The target is the inhibitor I9 domain of subtilisin-like protease SBT2.2 from Arabidopsis thaliana: VYIVTLRQASSLHLFQQEAEEVKRVRDQSKHGDTSKFTRPKLQPRNISRSRYWRSRRSAIAQAHDSLLRNALKGEKYIKLYSFHYLINGFAVFVSSQQAETLSRRREVANIVLDFSVRTA

The starting design is a 94-residue minibinder: SSISLREALEKIDEALEEIDEYLEENDGDVPEELMDEFFKLMKLALELANPFLAKIMYKSFKEFKKKFLKKAKKNKKKYKKEFKKIEKEFKKVS

Backbone model:
């Protein structure tokens, strides 16, 4: 398993720009019937924040899937998780040769092997 | 009884999303247990990170620190101390 970090900004760095876009979309949605679908998961008034993070996470994960599909065309791999907030990157099960192929992509900033800290 | 770098980063992402929701939606009143978990996970991830990954993580960590301390209502002195501890961990990896 490898952890692939991308050069593109994480959700944290894009938050302010995306918050303005979400505000604009929300203002437009006031003319539609969206109140029932905007109930927040933790608090009803804040569902648009939860929707923002789900949408941002989904868009970043789709970009990760496209990168893997294009870089490893026709090859088998398993994406385990897409990181979006602290880093923009993903965890993937691939061979060392496939990791080398990914490392040559312009989008890829870093690749590390996944390993554990022993606690006992 | 171990945690992988992937598992630590995954849990950090989830914690940051939840912290952000509290900062924006609960008037900056973030549960202390959630912040304690975030700091613990950051330390674990930095024990496993290499210098390149740590450098990328540090950029986002600094931006999160600025956002958090601006919006947080409680325990700012405790959290400033905890952020400093994590910044020391970043220096050790670098």
């Amino acid at each position: 398993v490898y952890i692939v970090t991308l050069r593109q900004a994480s959700s944290l760095h894009l938050f302010q720009q995306e918050a303005e876009e979400v505000k604009r979309v929300r203002d437009q949605s006031k003319h539609g019937d969206t109140s029932k679908f905007t109930r927040p998961k933790l608090q009803p008034r804040n569902i648009s924040r939860s929707r923002y993070w789900r949408s941002r996470r989904s868009a970043i994960a789709q970009a990760h899937d496209s990168l893997l599909r294009n870089a490893l065309k026709g090859e088998k791999y398993i994406k385990l998780y897409s990181f979006h907030y602290l880093i923009n990157g993903f965890a993937v099960f691939v061979s060392s040769q496939q990791a080398e192929t990914l490392s040559r992509r312009r989008e890829v900033a870093n690749i590390v092997l996944d390993f554990s800290v022993r606690t006992a | 009884s171990s945690i992988s770098l992937r598992e630590a980063l995954e849990k950090i992402d989830e914690a940051l999303e939840e912290i952000d929701e509290y900062l924006e939606e609960n008037d900056g009143d973030v549960p202390e247990e959630l912040m304690d978990e975030f700091f613990k996970l950051m330390k674990l991830a930095l024990e496993l990170a290499n210098p390149f990954l740590a450098k990328i993580m540090y950029k986002s960590f600094k931006e999160f620190k600025k956002k958090f301390l601006k919006k947080a209502k409680k325990n700012k002195k405790k959290y400033k101390k905890e952020f400093k501890k994590i910044e020391k961990e970043f220096k050790k990896v670098s």

The binder's first few residues pair with the target's backbone along D114 to T119. Its helices surround the target's H84 to I87 loop and reach a basic patch around R49 and R57. All structures and binding changes here are computational predictions, not laboratory observations.

## Histidine at 6

Binder R6 lies against target I3, L80 and A91 and forms a salt bridge with D114, so what does R to H at position 6 do? The variant ties with the starting design in silico and is set aside. Histidine loses L80 and trades the bridge for a hydrogen bond, suggesting that the bridge is dispensable.

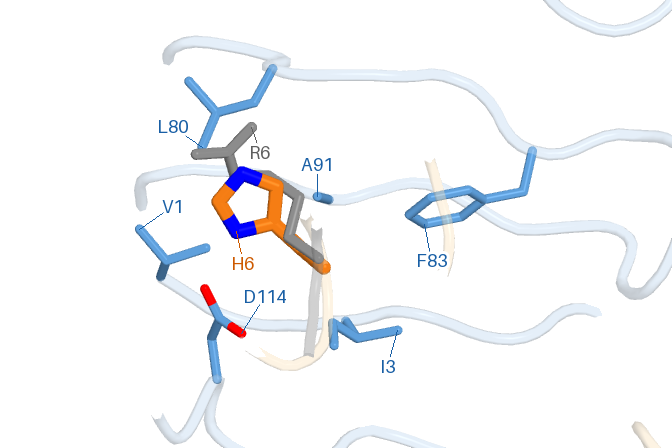
R to H at position 6, with the old side chain gray, the new one orange, and target residues including I3, L80 and D114 blue. Throughout, dashed lines are the polar contacts of just the one model drawn; the discussion ignores those that don't recur across predictions.

## Phenylalanine at 48

How does L to F at position 48 fare, where leucine touches target F115, S116 and V117? Binding is about as likely, by the model, so leucine stays. The ring keeps F115 and V117, and its bulk appears to add nothing.

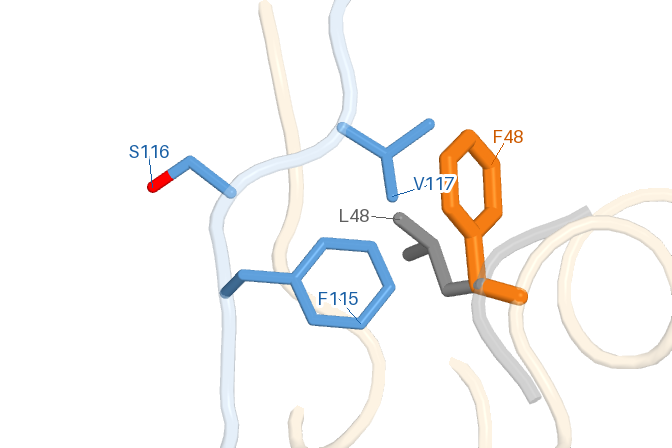
L to F at position 48, beside target F115, S116 and V117.

## Positions 6, 26 and 68

What about R to K at position 6, beside target D114, plus N to H at position 26 and F to V at position 68, which lack steady target contacts? This variant slightly outperforms the start in silico and becomes the best design so far. Lysine keeps the nonpolar contacts without the salt bridge, while the other two remain off the interface. No single substitution can be credited.

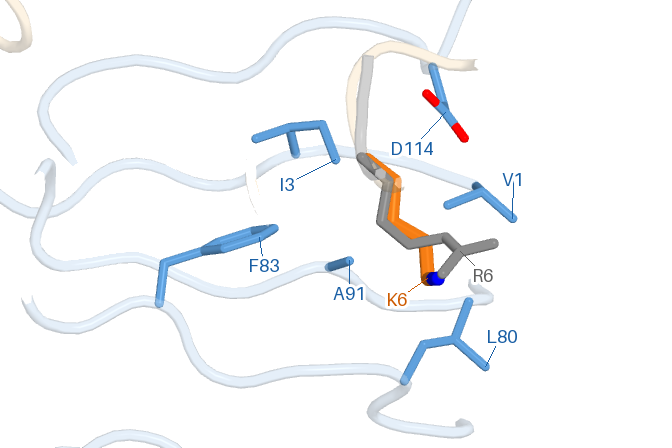
R to K at position 6, near target I3, L80, A91 and D114.

## Positions 1, 6 and 63

Binder S1 hydrogen-bonds to target T119, K6 touches target I3, L80 and A91, and E63 touches target L12. What follows from S to M at position 1, K to R at position 6 and E to K at position 63? The combination underperforms in silico and is dropped. Arginine bridges to target D114 and lysine reaches H13 and Q16, but methionine loses T119 and binder I3 loses its backbone bond to target V117. Frayed strand pairing may be the cost.

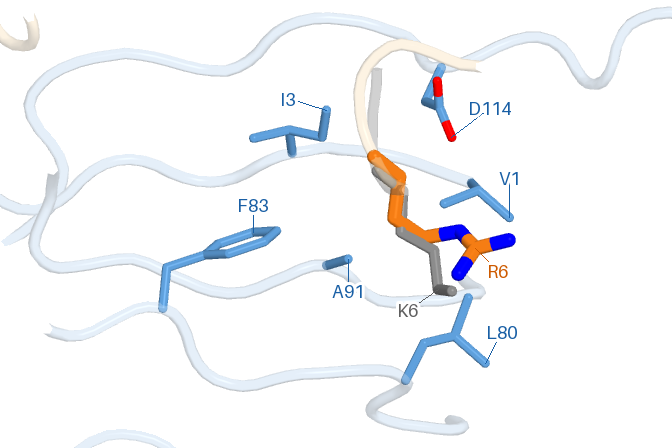
K to R at position 6, near target L80, A91 and D114.

## Positions 4, 60 and 63

Binder S4 hydrogen-bonds to target D114 and S60 to target S10 and L86, while E63 touches target L12. Do S to N at position 4, S to T at position 60 and E to I at position 63 matter? Together they make little difference in silico and are not kept. Threonine preserves serine's bonds and isoleucine adds target H13 and Q16, perhaps offsetting asparagine's lost bond to D114.

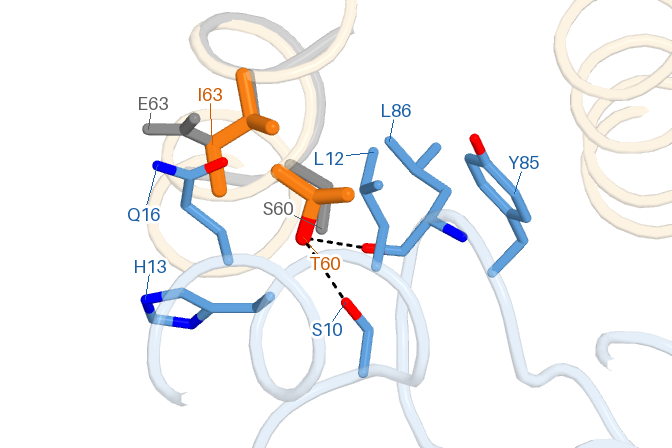
S to T at position 60 and E to I at position 63, near target S10, L12, H13, Q16 and L86.

## Threonine at 4

And S to T at position 4 alone, where serine bonds to target D114? The model rates binding about equally likely, and serine stays. Threonine keeps the bond and adds contact with target F115, apparently a near-equivalent swap.

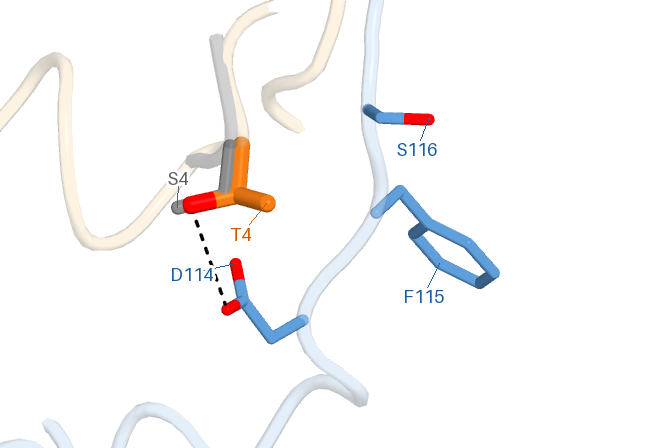
S to T at position 4, beside target D114, F115 and S116.

## Positions 6, 40 and 53

Binder K6 sits by target D114, K40 has no steady partner, and L53 rests on target I87. What comes of K to R at position 6, K to H at position 40 and L to M at position 53? The variant is less likely to bind, by the model, and is discarded. Arginine restores the D114 bridge, methionine moves from I87 to target I3, and binder D20 loses target W53. Those losses may outweigh the bridge.

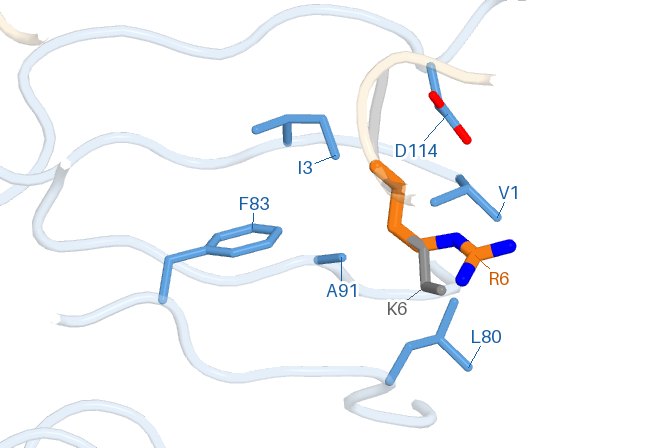
K to R at position 6, among target I3, L80, A91 and D114.

## Glutamine at 52

Binder F52 leans on target N110, so what happens with F to Q at position 52? The variant outperforms the best design so far in silico and replaces it. Glutamine still touches N110, and binder E63 gains target Q16. An amide plausibly suits this polar neighbor better than a greasy ring does.

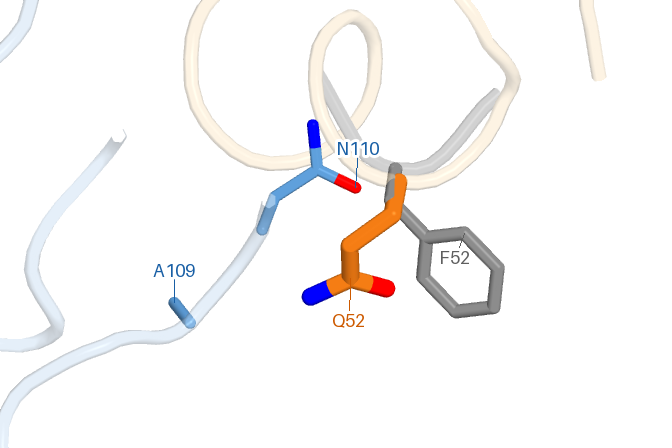
F to Q at position 52, beside target A109 and N110.

## Leucine at 67

What does K to L at position 67 do, where the lysine sits near target R49? Binding becomes more likely, by the model, and leucine is carried forward. It nestles against R49, probably replacing repulsion between positive charges with contact along arginine's carbon chain. Binder E21 also gains a salt bridge to target R54.

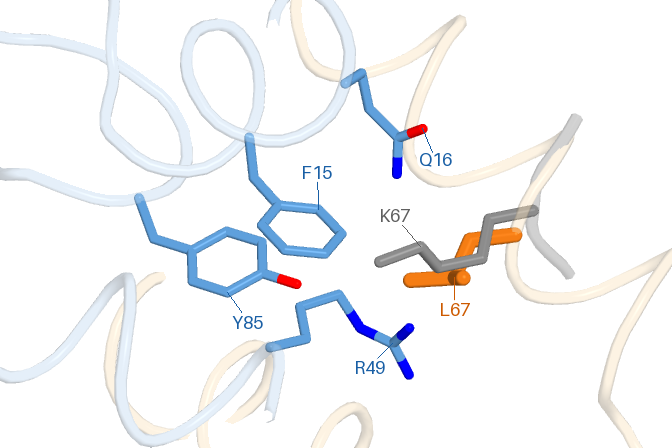
K to L at position 67, near target Q16, R49 and Y85.

## Serine at 24

Binder E24 touches target S48 and hydrogen-bonds to R49 and S50. Does E to S at position 24 shift the prediction? It comes out level in silico, and glutamate remains. Serine bonds only to R49, so the wider network seems optional.

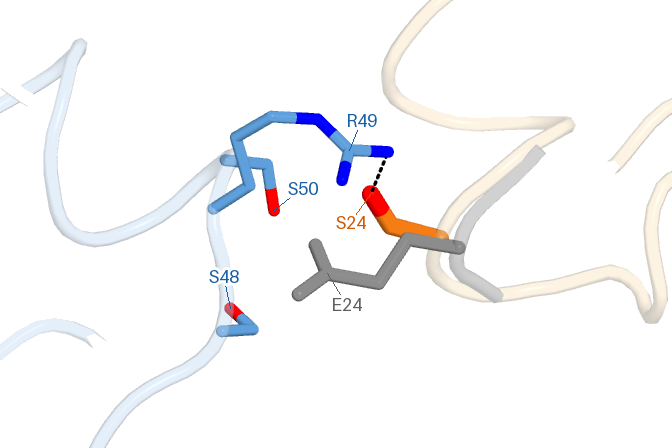
E to S at position 24, beside target S48, R49 and S50.

## Leucine at 4

Binder S4 now only grazes target D114, F115 and S116. How does S to L at position 4 fare? It underperforms by a wide margin in silico and is dropped. Leucine contacts S116, but binder S1 and I3 lose hydrogen bonds to target T119 and V117. Its bulk probably disturbs the strand pairing.

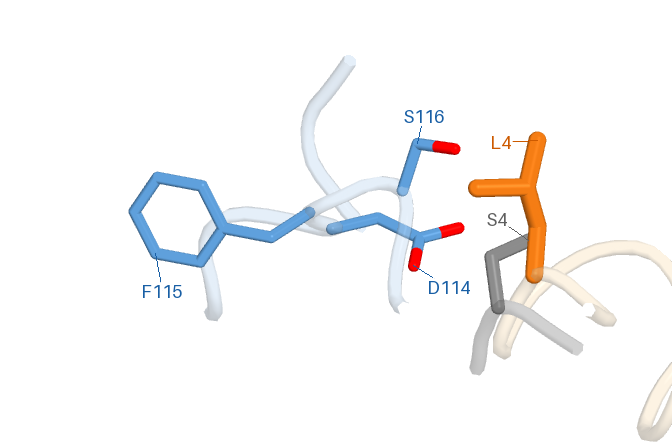
S to L at position 4, beside target D114, F115 and S116.

## Tyrosine at 2

What about S to Y at position 2, where serine skims target S116 to T119? The variant is about as likely to bind, by the model, and is not adopted. Tyrosine lies along S116, V117 and R118, contacts that seem to contribute little.

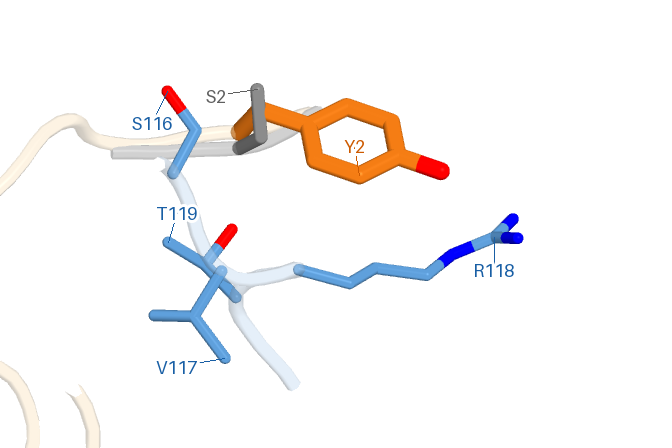
S to Y at position 2, along target S116 to T119.

## Leucine at 2

Does S to L at position 2, replacing the same lightly engaged serine, behave differently? It too ties in silico, leaving serine in place. Leucine touches target V117 and R118, again suggesting a permissive position.

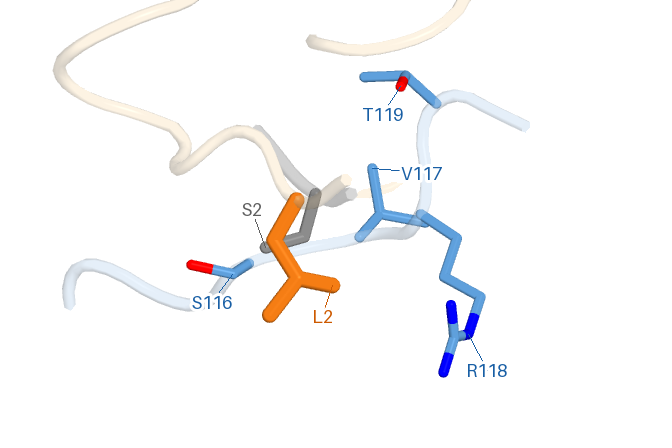
S to L at position 2, along target S116 to T119.

## Positions 53, 60 and 67

Binder L53 touches target T5 and I87, S60 bonds to target S10 and L86, and L67 meets target R49. What do L to H at position 53, S to M at position 60 and L to D at position 67 bring? Binding is far less likely, by the model, and none is kept. Histidine bonds to T5 and N110 but leaves I87, methionine forfeits serine's hydrogen bonds, and aspartate has no steady partner. A looser grip on the target loop may contribute, though the blame cannot be divided.

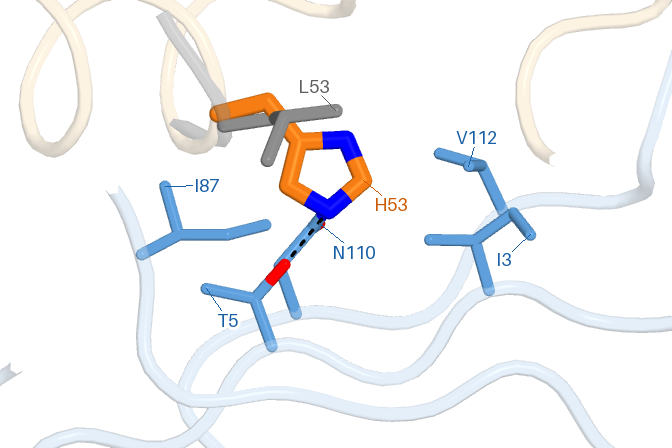
L to H at position 53, near target T5, I87, N110 and V112.

## Threonine at 56

Binder I56 rests on target T5 and I87, so what does I to T at position 56 change? Very little in silico, and isoleucine stays. Threonine keeps both contacts, perhaps because it has a similar branched shape.

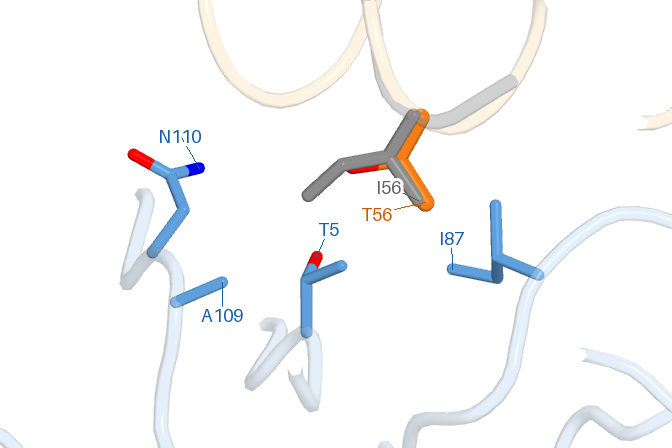
I to T at position 56, beside target T5 and I87.

## Methionine at 6

How about K to M at position 6, where lysine lies on target I3, L80 and A91? The variant matches the best design so far in silico without replacing it. Methionine makes the same contacts, implying that the positive charge is unnecessary.

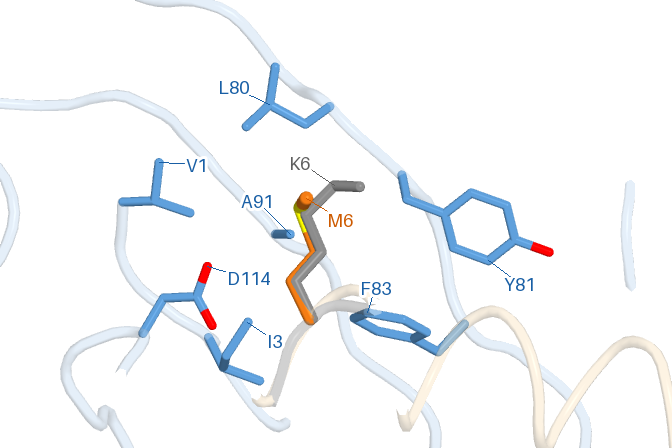
K to M at position 6, near target I3, L80, A91 and D114.

## Positions 1, 56 and 67

Binder S1 bonds to target T119, I56 touches target T5 and I87, and L67 meets target R49. What results from S to G at position 1, I to Q at position 56 and L to K at position 67? The trio underperforms heavily in silico and is discarded. Glycine keeps only its backbone bonds, glutamine trades I87 for target A109, and lysine turns to target Q16. Binder D20 also loses its salt bridge to R49. Restoring positive charge at 67 is a plausible contributor, but is not isolated here.

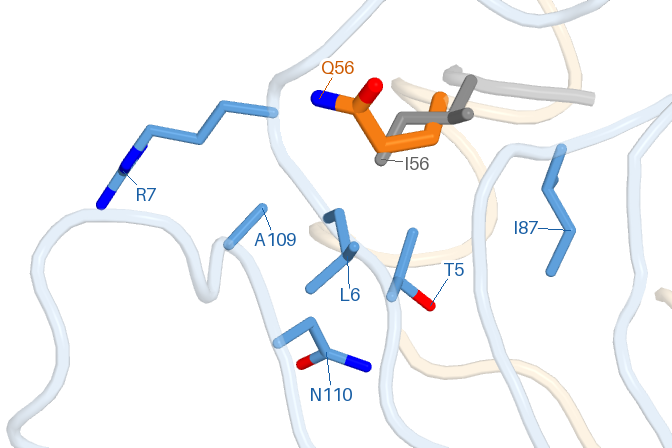
I to Q at position 56, near target T5, I87 and A109.

## Positions 13, 56 and 60

Binder D13 hydrogen-bonds to the target backbone from H84 to L86, I56 touches target T5 and I87, and S60 bonds to target S10 and L86. What about D to A at position 13, I to F at position 56 and S to Q at position 60? Binding is roughly as likely, by the model, and the variant is set aside. Alanine touches target Y81, phenylalanine meets T5 and A109, and glutamine bonds to the backbone of H13. The contacts do not explain why losing the loop bonds costs so little.

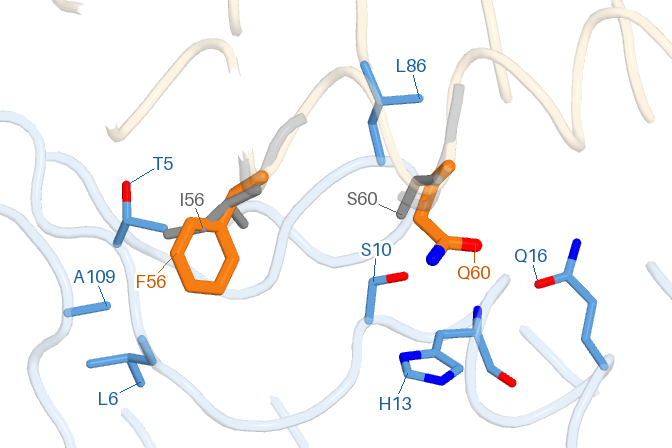
S to Q at position 60 and I to F at position 56, near target T5, H13, L86 and A109.

## Methionine at 47

Binder E47 just brushes target V117, so does E to M at position 47 register? The result is a draw in silico, and glutamate stays. Methionine is equally peripheral, which probably explains the tie.

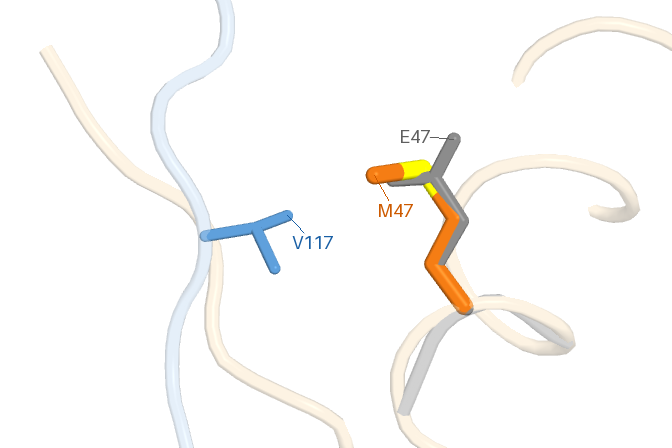
E to M at position 47, near target V117.

## What this target wants

The best design overall far outperforms the start in silico, with a confidently predicted interface. It carries K6, H26, Q52, L67 and V68: SSISLKEALEKIDEALEEIDEYLEEHDGDVPEELMDEFFKLMKLALELANPQLAKIMYKSFKEFKKLVLKKAKKNKKKYKKEFKKIEKEFKKVS

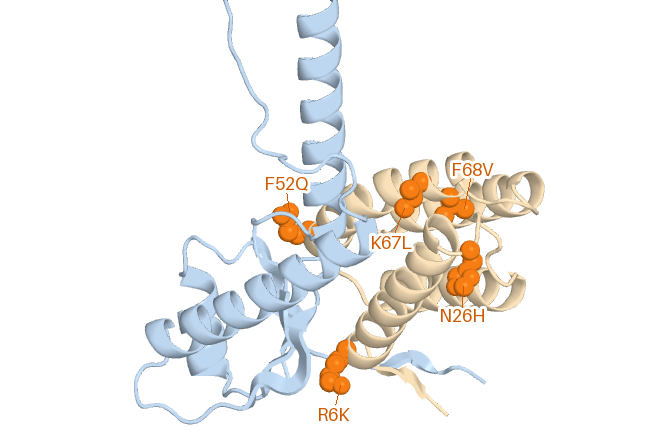
The final complex, with the target pale blue, the binder pale orange, and side chains that differ from the start as orange spheres.

The predictions favor intact backbone pairing between binder positions 1 to 5 and the target's D114 to T119 stretch, with serine retained at 1 and a small polar residue at 4. Position 2 is permissive. Position 6 suits lysine or methionine lying across target I3, L80 and A91, with no need for a salt bridge.

Nonpolar binder residues I12, L16, M42, L53, I56 and M57 enclose target Y85 to I87, and threonine also serves at 56. Binder D13 and S60 hydrogen-bond to that loop, although one variant replaces both without a predicted penalty. Acidic binder residues E17, D20 and E21 meet the target's arginines.

The clearest individual preferences are glutamine over phenylalanine at 52, beside target N110, and leucine over lysine at 67, against target R49. The predictions argue against leucine's bulk at 4 and positive charge at 67. More tentatively, since the evidence comes from combined substitutions, they also disfavor replacing binder S1 or moving position 53 off target I87.